Scientist: The target is the bacterial ribonuclease toxin BrnT: MKNPRLSSSINLKSDRLLEIRAKSEGEPRFLLIGMISEKHWSAVVTYREERIRLISVRRSRKKEVDIYES

The starting antibody Fv, with heavy (H:) and light (L:) chains each numbered sequentially, is: VH: EVQLQESGPGLAKPSQTLSLTCSVTGSVNPLDSWNWIRKFPGNKLEYMGYIKYGGSTNYNPSLKSQISITRDTSKNHYYLQLNSVTTEDTATYYCARSLGSTFIFDVWGTGTTVTVSS VL: DIVLTQSPASLPVSLGQRATISCRASKSINDGVYNNLHWYQQKPGQPPKPLIYLASYRQSGVPARFSGSGSGTDFTLNIHPVEEEDAATYYCQHYLDNDITFGGGTKLEIK

Computed backbone of the complex, before any changes:
Amino acid sequence: MKNPRLSSSINLKSDRLLEIRAKSEGEPRFLLIGMISEKHWSAVVTYREERIRLISVRRSRKKEVDIYES
Amino acid sequence: EVQLQESGPGLAKPSQTLSLTCSVTGSVNPLDSWNWIRKFPGNKLEYMGYIKYGGSTNYNPSLKSQISITRDTSKNHYYLQLNSVTTEDTATYYCARSLGSTFIFDVWGTGTTVTVSS
Amino acid sequence: DIVLTQSPASLPVSLGQRATISCRASKSINDGVYNNLHWYQQKPGQPPKPLIYLASYRQSGVPARFSGSGSGTDFTLNIHPVEEEDAATYYCQHYLDNDITFGGGTKLEIK
Repeated sequence: MKNPRLSSSINLKSDRLLEIRAKSEGEPRFLLIGMISEKHWSAVVTYREERIRLISVRRSRKKEVDIYES
Repeated sequence: EVQLQESGPGLAKPSQTLSLTCSVTGSVNPLDSWNWIRKFPGNKLEYMGYIKYGGSTNYNPSLKSQISITRDTSKNHYYLQLNSVTTEDTATYYCARSLGSTFIFDVWGTGTTVTVSS
Repeated sequence: DIVLTQSPASLPVSLGQRATISCRASKSINDGVYNNLHWYQQKPGQPPKPLIYLASYRQSGVPARFSGSGSGTDFTLNIHPVEEEDAATYYCQHYLDNDITFGGGTKLEIK
């Protein structure tokens, strides 16, 4: 699986997005969980300059999938 | 990038339904919420309600019997309807975008003033 | 529902001095991660402009002389040093559990 973090911005076109607040040392960060083509992805973002700024993206962990599907 | 502009009648009579439009240009995404806020004479702000990207709404409980927020996604327009207005609904009406769950209003329209009088 | 009480309602201040604006919530607006309190500046003829979000985080492009602090129920906006362009009305606002309200506003005036 290639690392999807190569994009500086990402638009998750999932039918549903779940947003979870994440502690950070600096500006506030949020975890977005979504599903594309039956695969769950988790993206760490910040809301900056009136847009969604992608920090990282990866396949969702089991706990994150469980929260998304609950 | 994202820009909002309110439009409305300027003047309404008591007991009428007030209808306002928020016209949005620029990108729209699933994390957007579209909010209505009004500013009364005397400079008090009142939050009125939102509609989310998916169409779900949330209203200020004090307005719940009067308010309806709807949208036309093909025009990228958001509508506020306020029934049975009184002179106490005289205000400047704003639409504003919030991104994500913070509900910080980061982009605002310029506002439209509505006077309710006989 | 949560009530935000701002004080003072009117704040005359001299250029270069510190302005301190208080916002008190009727119950805690901390969600376990962040304090859900935001600050706005509104100048005559303009819509409100966001300054501080989540109690203490400065919006992009906001000068460092603006700072926010506080937690739980008691919050403060500080402006130091006050400059001429800071004459405006300042509002706090919260969001918690689908409840969204504004404080009553503080009008900052340059003496």

Colleague: All structures and binding effects described here come from computer prediction, not from laboratory measurement.

Scientist: What does the first step, H:V28T/H:I104Y, do?

Colleague: The modelled interface improves, and both substitutions are kept. Neither position, in CDR-H1 and CDR-H3 respectively, holds a steady target contact before or after. Elsewhere, H:T102 settles against target Y47 while H:P30 eases away from target L17. These contacts do not clearly explain the gain.

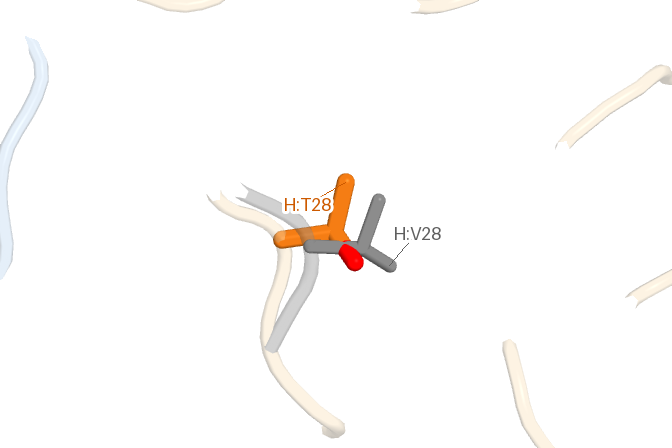
H:V28T is shown with the old side chain gray and the new one orange; target residues, blue in close-ups, are too distant to appear. Throughout, dashed lines are the polar contacts of just the one model drawn; a bond that most other predictions lack is treated as absent in the text.

Scientist: What about adding H:D106G/L:N36V/L:Y53R?

Colleague: Predicted affinity increases, making this the best design so far. At framework position L:53, tyrosine lay against target P28; arginine instead forms a salt bridge with target E27 and a hydrogen bond to the backbone of target Y47. H:D106G removes a negative charge beside target E50, plausibly easing repulsion. L:N36V gives up a hydrogen bond to target R21. Better charge matching may be the reason, though no single substitution can take the credit.

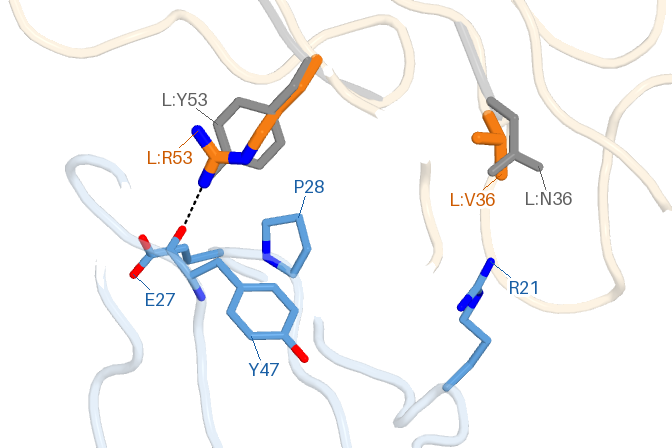
L:Y53R and L:N36V are shown with target R21, E27, P28 and Y47.

Scientist: How does H:L31I/L:Y34R fare?

Colleague: It brings a large predicted loss and is dropped. H:L31 had nestled against target L32, Y47 and I52. In CDR-L1, L:Y34 had touched target R21, P28 and F30 while hydrogen bonding to the backbone at A22 and R29. The variant cannot be placed reliably. Isoleucine may fit the hydrophobic patch poorly, or arginine may be a poor replacement for the ring.

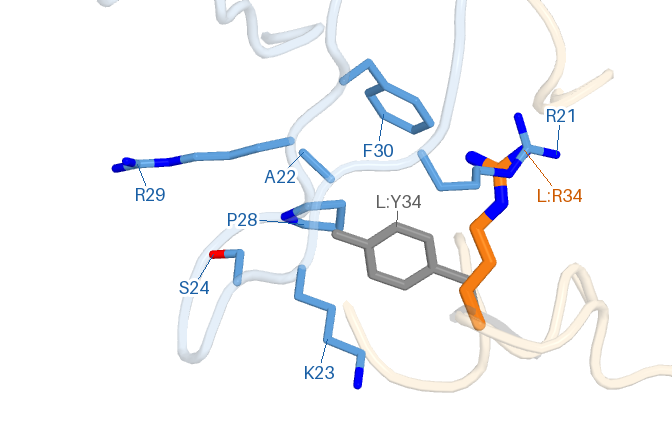
L:Y34R is laid onto the earlier design's pose, near target R21, A22, P28, R29 and F30.

Scientist: And H:V107I/L:V33A?

Colleague: Predicted affinity is about the same, so both valines stay. Isoleucine at H:107 meets target E50 as valine did. Alanine at L:33 still touches target R21 but no longer reaches K23, which suggests that contact matters little.

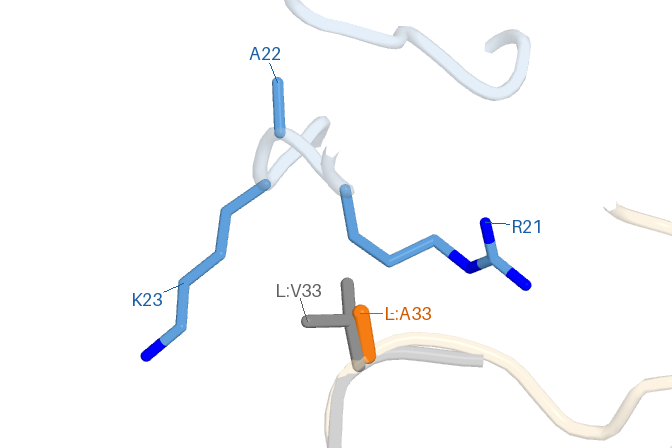
L:V33A appears beside target R21, A22 and K23.

Scientist: What happens with L:R53K/L:Q59H?

Colleague: The predicted effect is neutral, and neither is adopted. Lysine keeps the bond to the backbone of target Y47 but loses the salt bridge with E27. In CDR-L2, histidine rests against target E50, where glutamine made a hydrogen bond. That salt bridge seems dispensable, at least while L:53 stays positive.

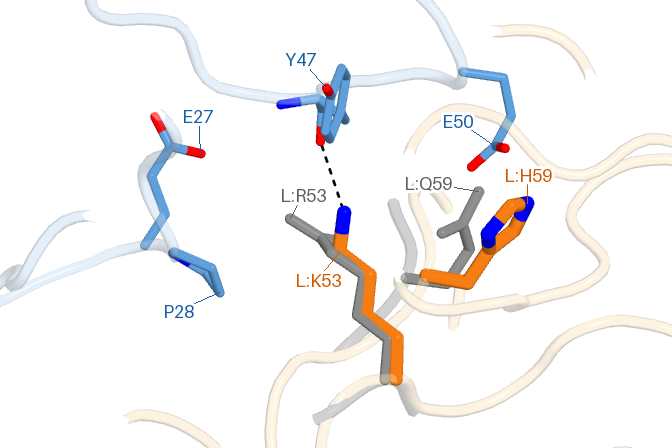
L:R53K and L:Q59H are drawn with target E27, P28, Y47 and E50.

Scientist: What comes of H:R97G/L:Y34F?

Colleague: The modelled interface deteriorates sharply, and the pair is discarded. No dependable pose emerges. Glycine removes the CDR-H3 side chain that bonded to the backbone of target E50, and may loosen the loop. Phenylalanine keeps the ring at L:34 but lacks the hydroxyl, the likely link to the target backbone. Either change could be responsible.

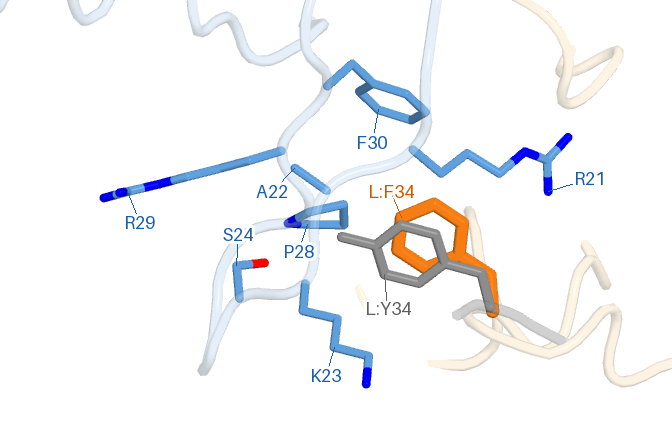
L:Y34F is shown among target residues including R21, A22, P28, R29 and F30.

Scientist: How about H:G106P/L:R53Y/L:Q59R?

Colleague: The predicted effect is strongly negative, so the best design so far stands. Proline presses against target E50, which glycine only grazed, and L:R59 turns a hydrogen bond with E50 into a salt bridge. However, L:Y53 trades the bonds to target E27 and Y47 for contact with P28, and L:Y57 loses its bond to the backbone of target G26. The added contacts evidently do not compensate.

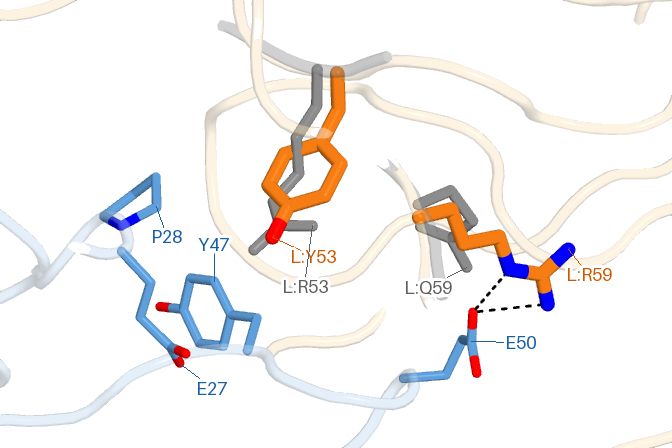
L:R53Y and L:Q59R appear with target E27, P28, Y47 and E50.

Scientist: What does H:S101D/L:L54W do?

Colleague: Predicted affinity decreases greatly, and neither is kept. In CDR-H3, H:S101 hydrogen bonded to target E19 and R21 through both side chain and backbone. Of those bonds, aspartate keeps only the backbone one to E19, and its charge probably repels that glutamate. Tryptophan at L:54 extends from target P28 to F30, but L:Y34 loses F30 and L:Y57 loses P28, suggesting crowding.

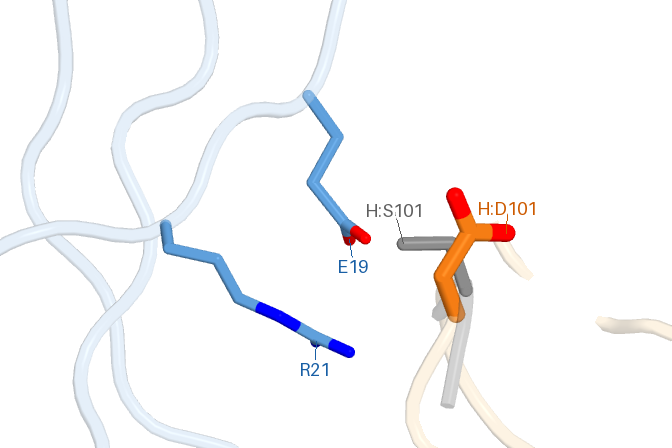
H:S101D is drawn beside target E19 and R21.

Scientist: And the step to H:Y104K/L:D31W?

Colleague: This is a large predicted loss, so it is set aside. Lysine gains a salt bridge with target E50, which tyrosine hardly reached. Tryptophan lies against target R21 and F30 and bonds to R21 through its backbone, but the salt bridge from L:D31 disappears. H:S101 and L:V33 also lose their hold on R21. Disruption around this target arginine is a plausible cause.

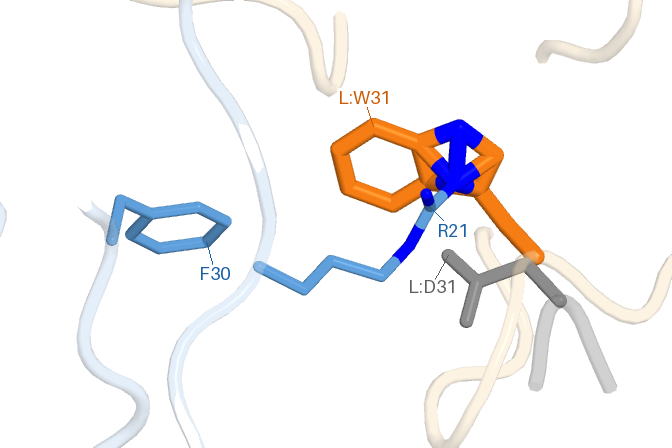
L:D31W is shown with target R21 and F30.

Scientist: What if H:G106P/L:R53Y comes without the L:59 substitution?

Colleague: The modelled interface again deteriorates severely, and the pair is rejected. Proline meets target E50, while tyrosine exchanges the bonds to target E27 and Y47 for contact with P28. L:Q59 also loses its bond to E50. The earlier loss therefore did not require L:Q59R.

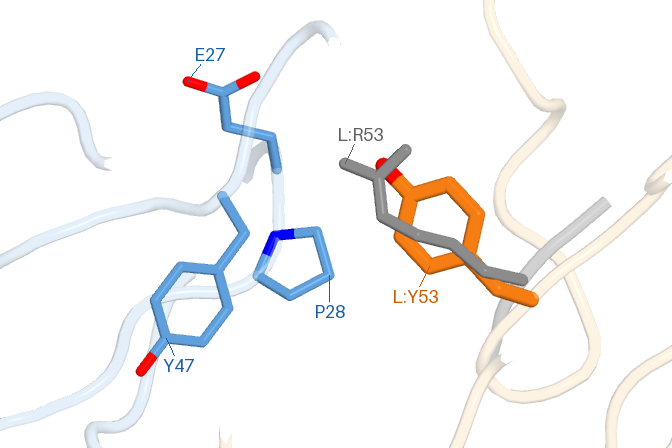
L:R53Y appears near target E27, P28 and Y47.

Scientist: Where does H:Y104N/L:S60D lead?

Colleague: Predicted affinity holds roughly level, and nothing is carried forward. Asparagine loses tyrosine's faint touch on target E50. Serine at L:60 only brushed target E49; aspartate bonds to its backbone and forms a salt bridge with target R48. It also sits near E49's negative charge, so attraction and repulsion may cancel.

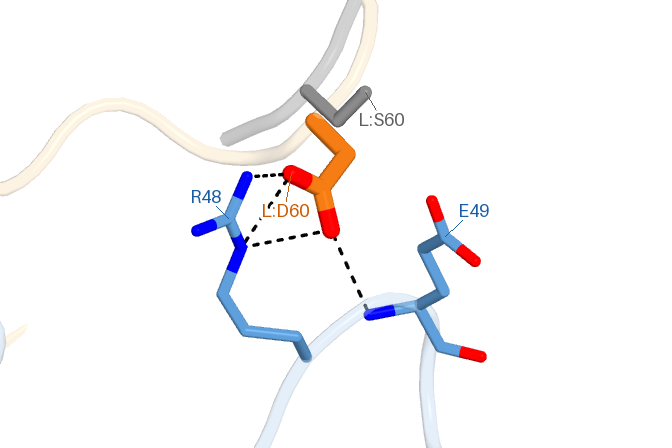
L:S60D is drawn with target R48 and E49.

Scientist: What is the result of H:S101P/L:D31N/L:Y57W?

Colleague: A strongly negative predicted effect rules it out. With no trustworthy pose, only the old contacts offer clues. Proline lacks the hydroxyl and backbone NH that serine offered near target E19 and R21. Asparagine cannot form the salt bridge with R21, and tryptophan may upset the fit of L:57 against target G26 and P28. Their shares cannot be separated.

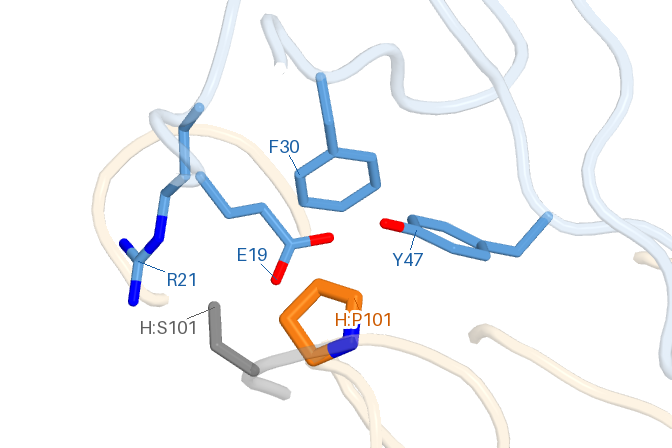
H:S101P is shown with target E19, R21, F30 and Y47.

Scientist: How does H:T102Q/L:Y34R turn out?

Colleague: Predicted affinity decreases steeply, so both are dropped. The binding geometry is again uncertain. H:T102 and L:Y34 both rested on target F30, which longer polar side chains may suit poorly. Every variant replacing L:Y34 has fared badly, pointing to that tyrosine, although each carried a second substitution.

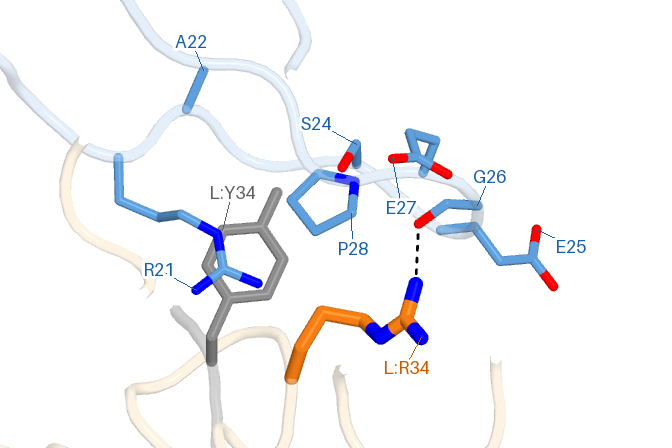
L:Y34R appears among target residues including R21, A22, E27 and P28.

Scientist: And H:G106A/L:R53Y?

Colleague: It gives a predicted loss and is not kept. Alanine contacts target E50 while H:L99 loses it, and tyrosine again swaps the bonds to target E27 and Y47 for contact with P28. Alongside this tyrosine, alanine costs less than proline, perhaps because it constrains the loop less.

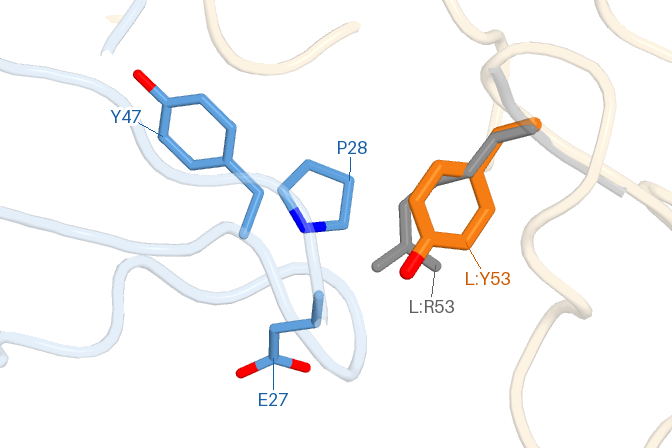
L:R53Y is drawn beside target E27, P28 and Y47.

Scientist: What about H:P30A/H:R97Y?

Colleague: The predicted effect is positive, and both join the best design so far. Proline only skimmed target L17. Alanine sits against it and makes a backbone-to-backbone hydrogen bond with target L12, possibly because removing proline frees an NH and lets CDR-H1 adjust. H:Y97 lies against target E50 in place of arginine's hydrogen bond. Elsewhere, H:Y53 engages target K13, and L:S60 bonds to target E49. Either substitution may drive the gain.

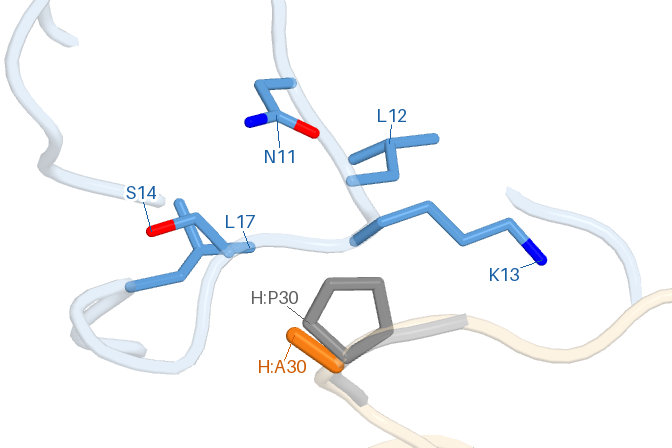
H:P30A is shown with target N11, L12, K13, S14 and L17.

Scientist: From there, what does H:Y53D/L:S60R do?

Colleague: The modelled interface deteriorates, so neither stays. In CDR-H2, aspartate loses tyrosine's contact with target K13 and the bond to its backbone. H:N29 and H:A30 also release the target's L12 and L17 region, suggesting that the tyrosine supports this edge. Arginine at L:60 replaces a hydrogen bond to target E49 with a salt bridge, which does not rescue the pair.

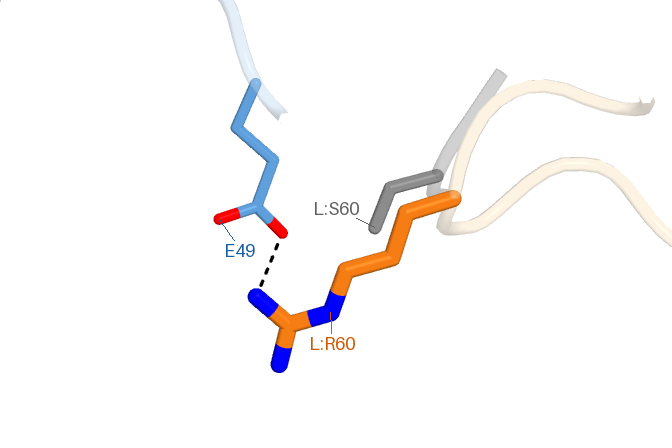
L:S60R appears beside target E49.

Scientist: Which design is best overall?

Colleague: The one carrying H:V28T/H:P30A/H:R97Y/H:I104Y/H:D106G/L:N36V/L:Y53R. It shows a large predicted gain over the start, with moderate confidence in the modelled interface. Its sequence is: VH: EVQLQESGPGLAKPSQTLSLTCSVTGSTNALDSWNWIRKFPGNKLEYMGYIKYGGSTNYNPSLKSQISITRDTSKNHYYLQLNSVTTEDTATYYCAYSLGSTFYFGVWGTGTTVTVSS VL: DIVLTQSPASLPVSLGQRATISCRASKSINDGVYNVLHWYQQKPGQPPKPLIRLASYRQSGVPARFSGSGSGTDFTLNIHPVEEEDAATYYCQHYLDNDITFGGGTKLEIK

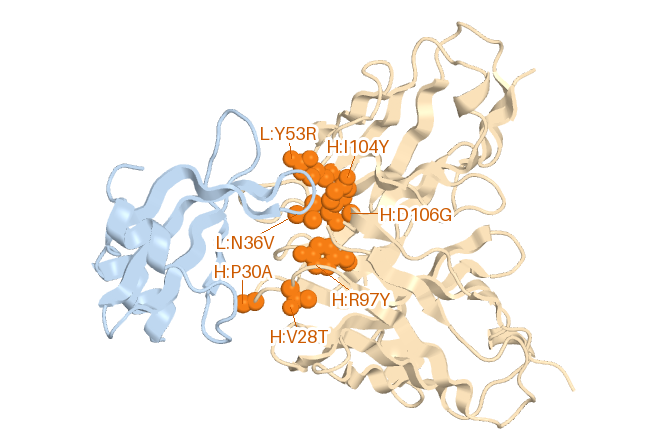
The final complex is shown with the target pale blue, the binder pale orange and side chains that differ from the start as orange spheres.

Scientist: So what does this target want from a binder?

Colleague: The predictions favor leucines at H:31 and H:99 against the hydrophobic patch around target Y47 and I52. Around target E19 and R21, they favor a small hydroxyl side chain at H:101 and an acid at L:31. Tyrosines at L:34 and L:57 cover target P28 while bonding to nearby backbone.

Near target E27 and E50, the preferred combination is a positive residue at L:53 with glycine at H:106. At target L12 and K13, the favored design has hydrogen bonds from H:T28, the backbone of H:A30 and the aromatic H:Y53.

The predictions argue against acid or proline at H:101, tryptophan at L:31 or L:54, replacing L:Y34, and pairing tyrosine at L:53 with proline or alanine at H:106. These are inferences from grouped substitutions. They also suggest that a new salt bridge at target E49 or E50 is not worth losing established contacts elsewhere.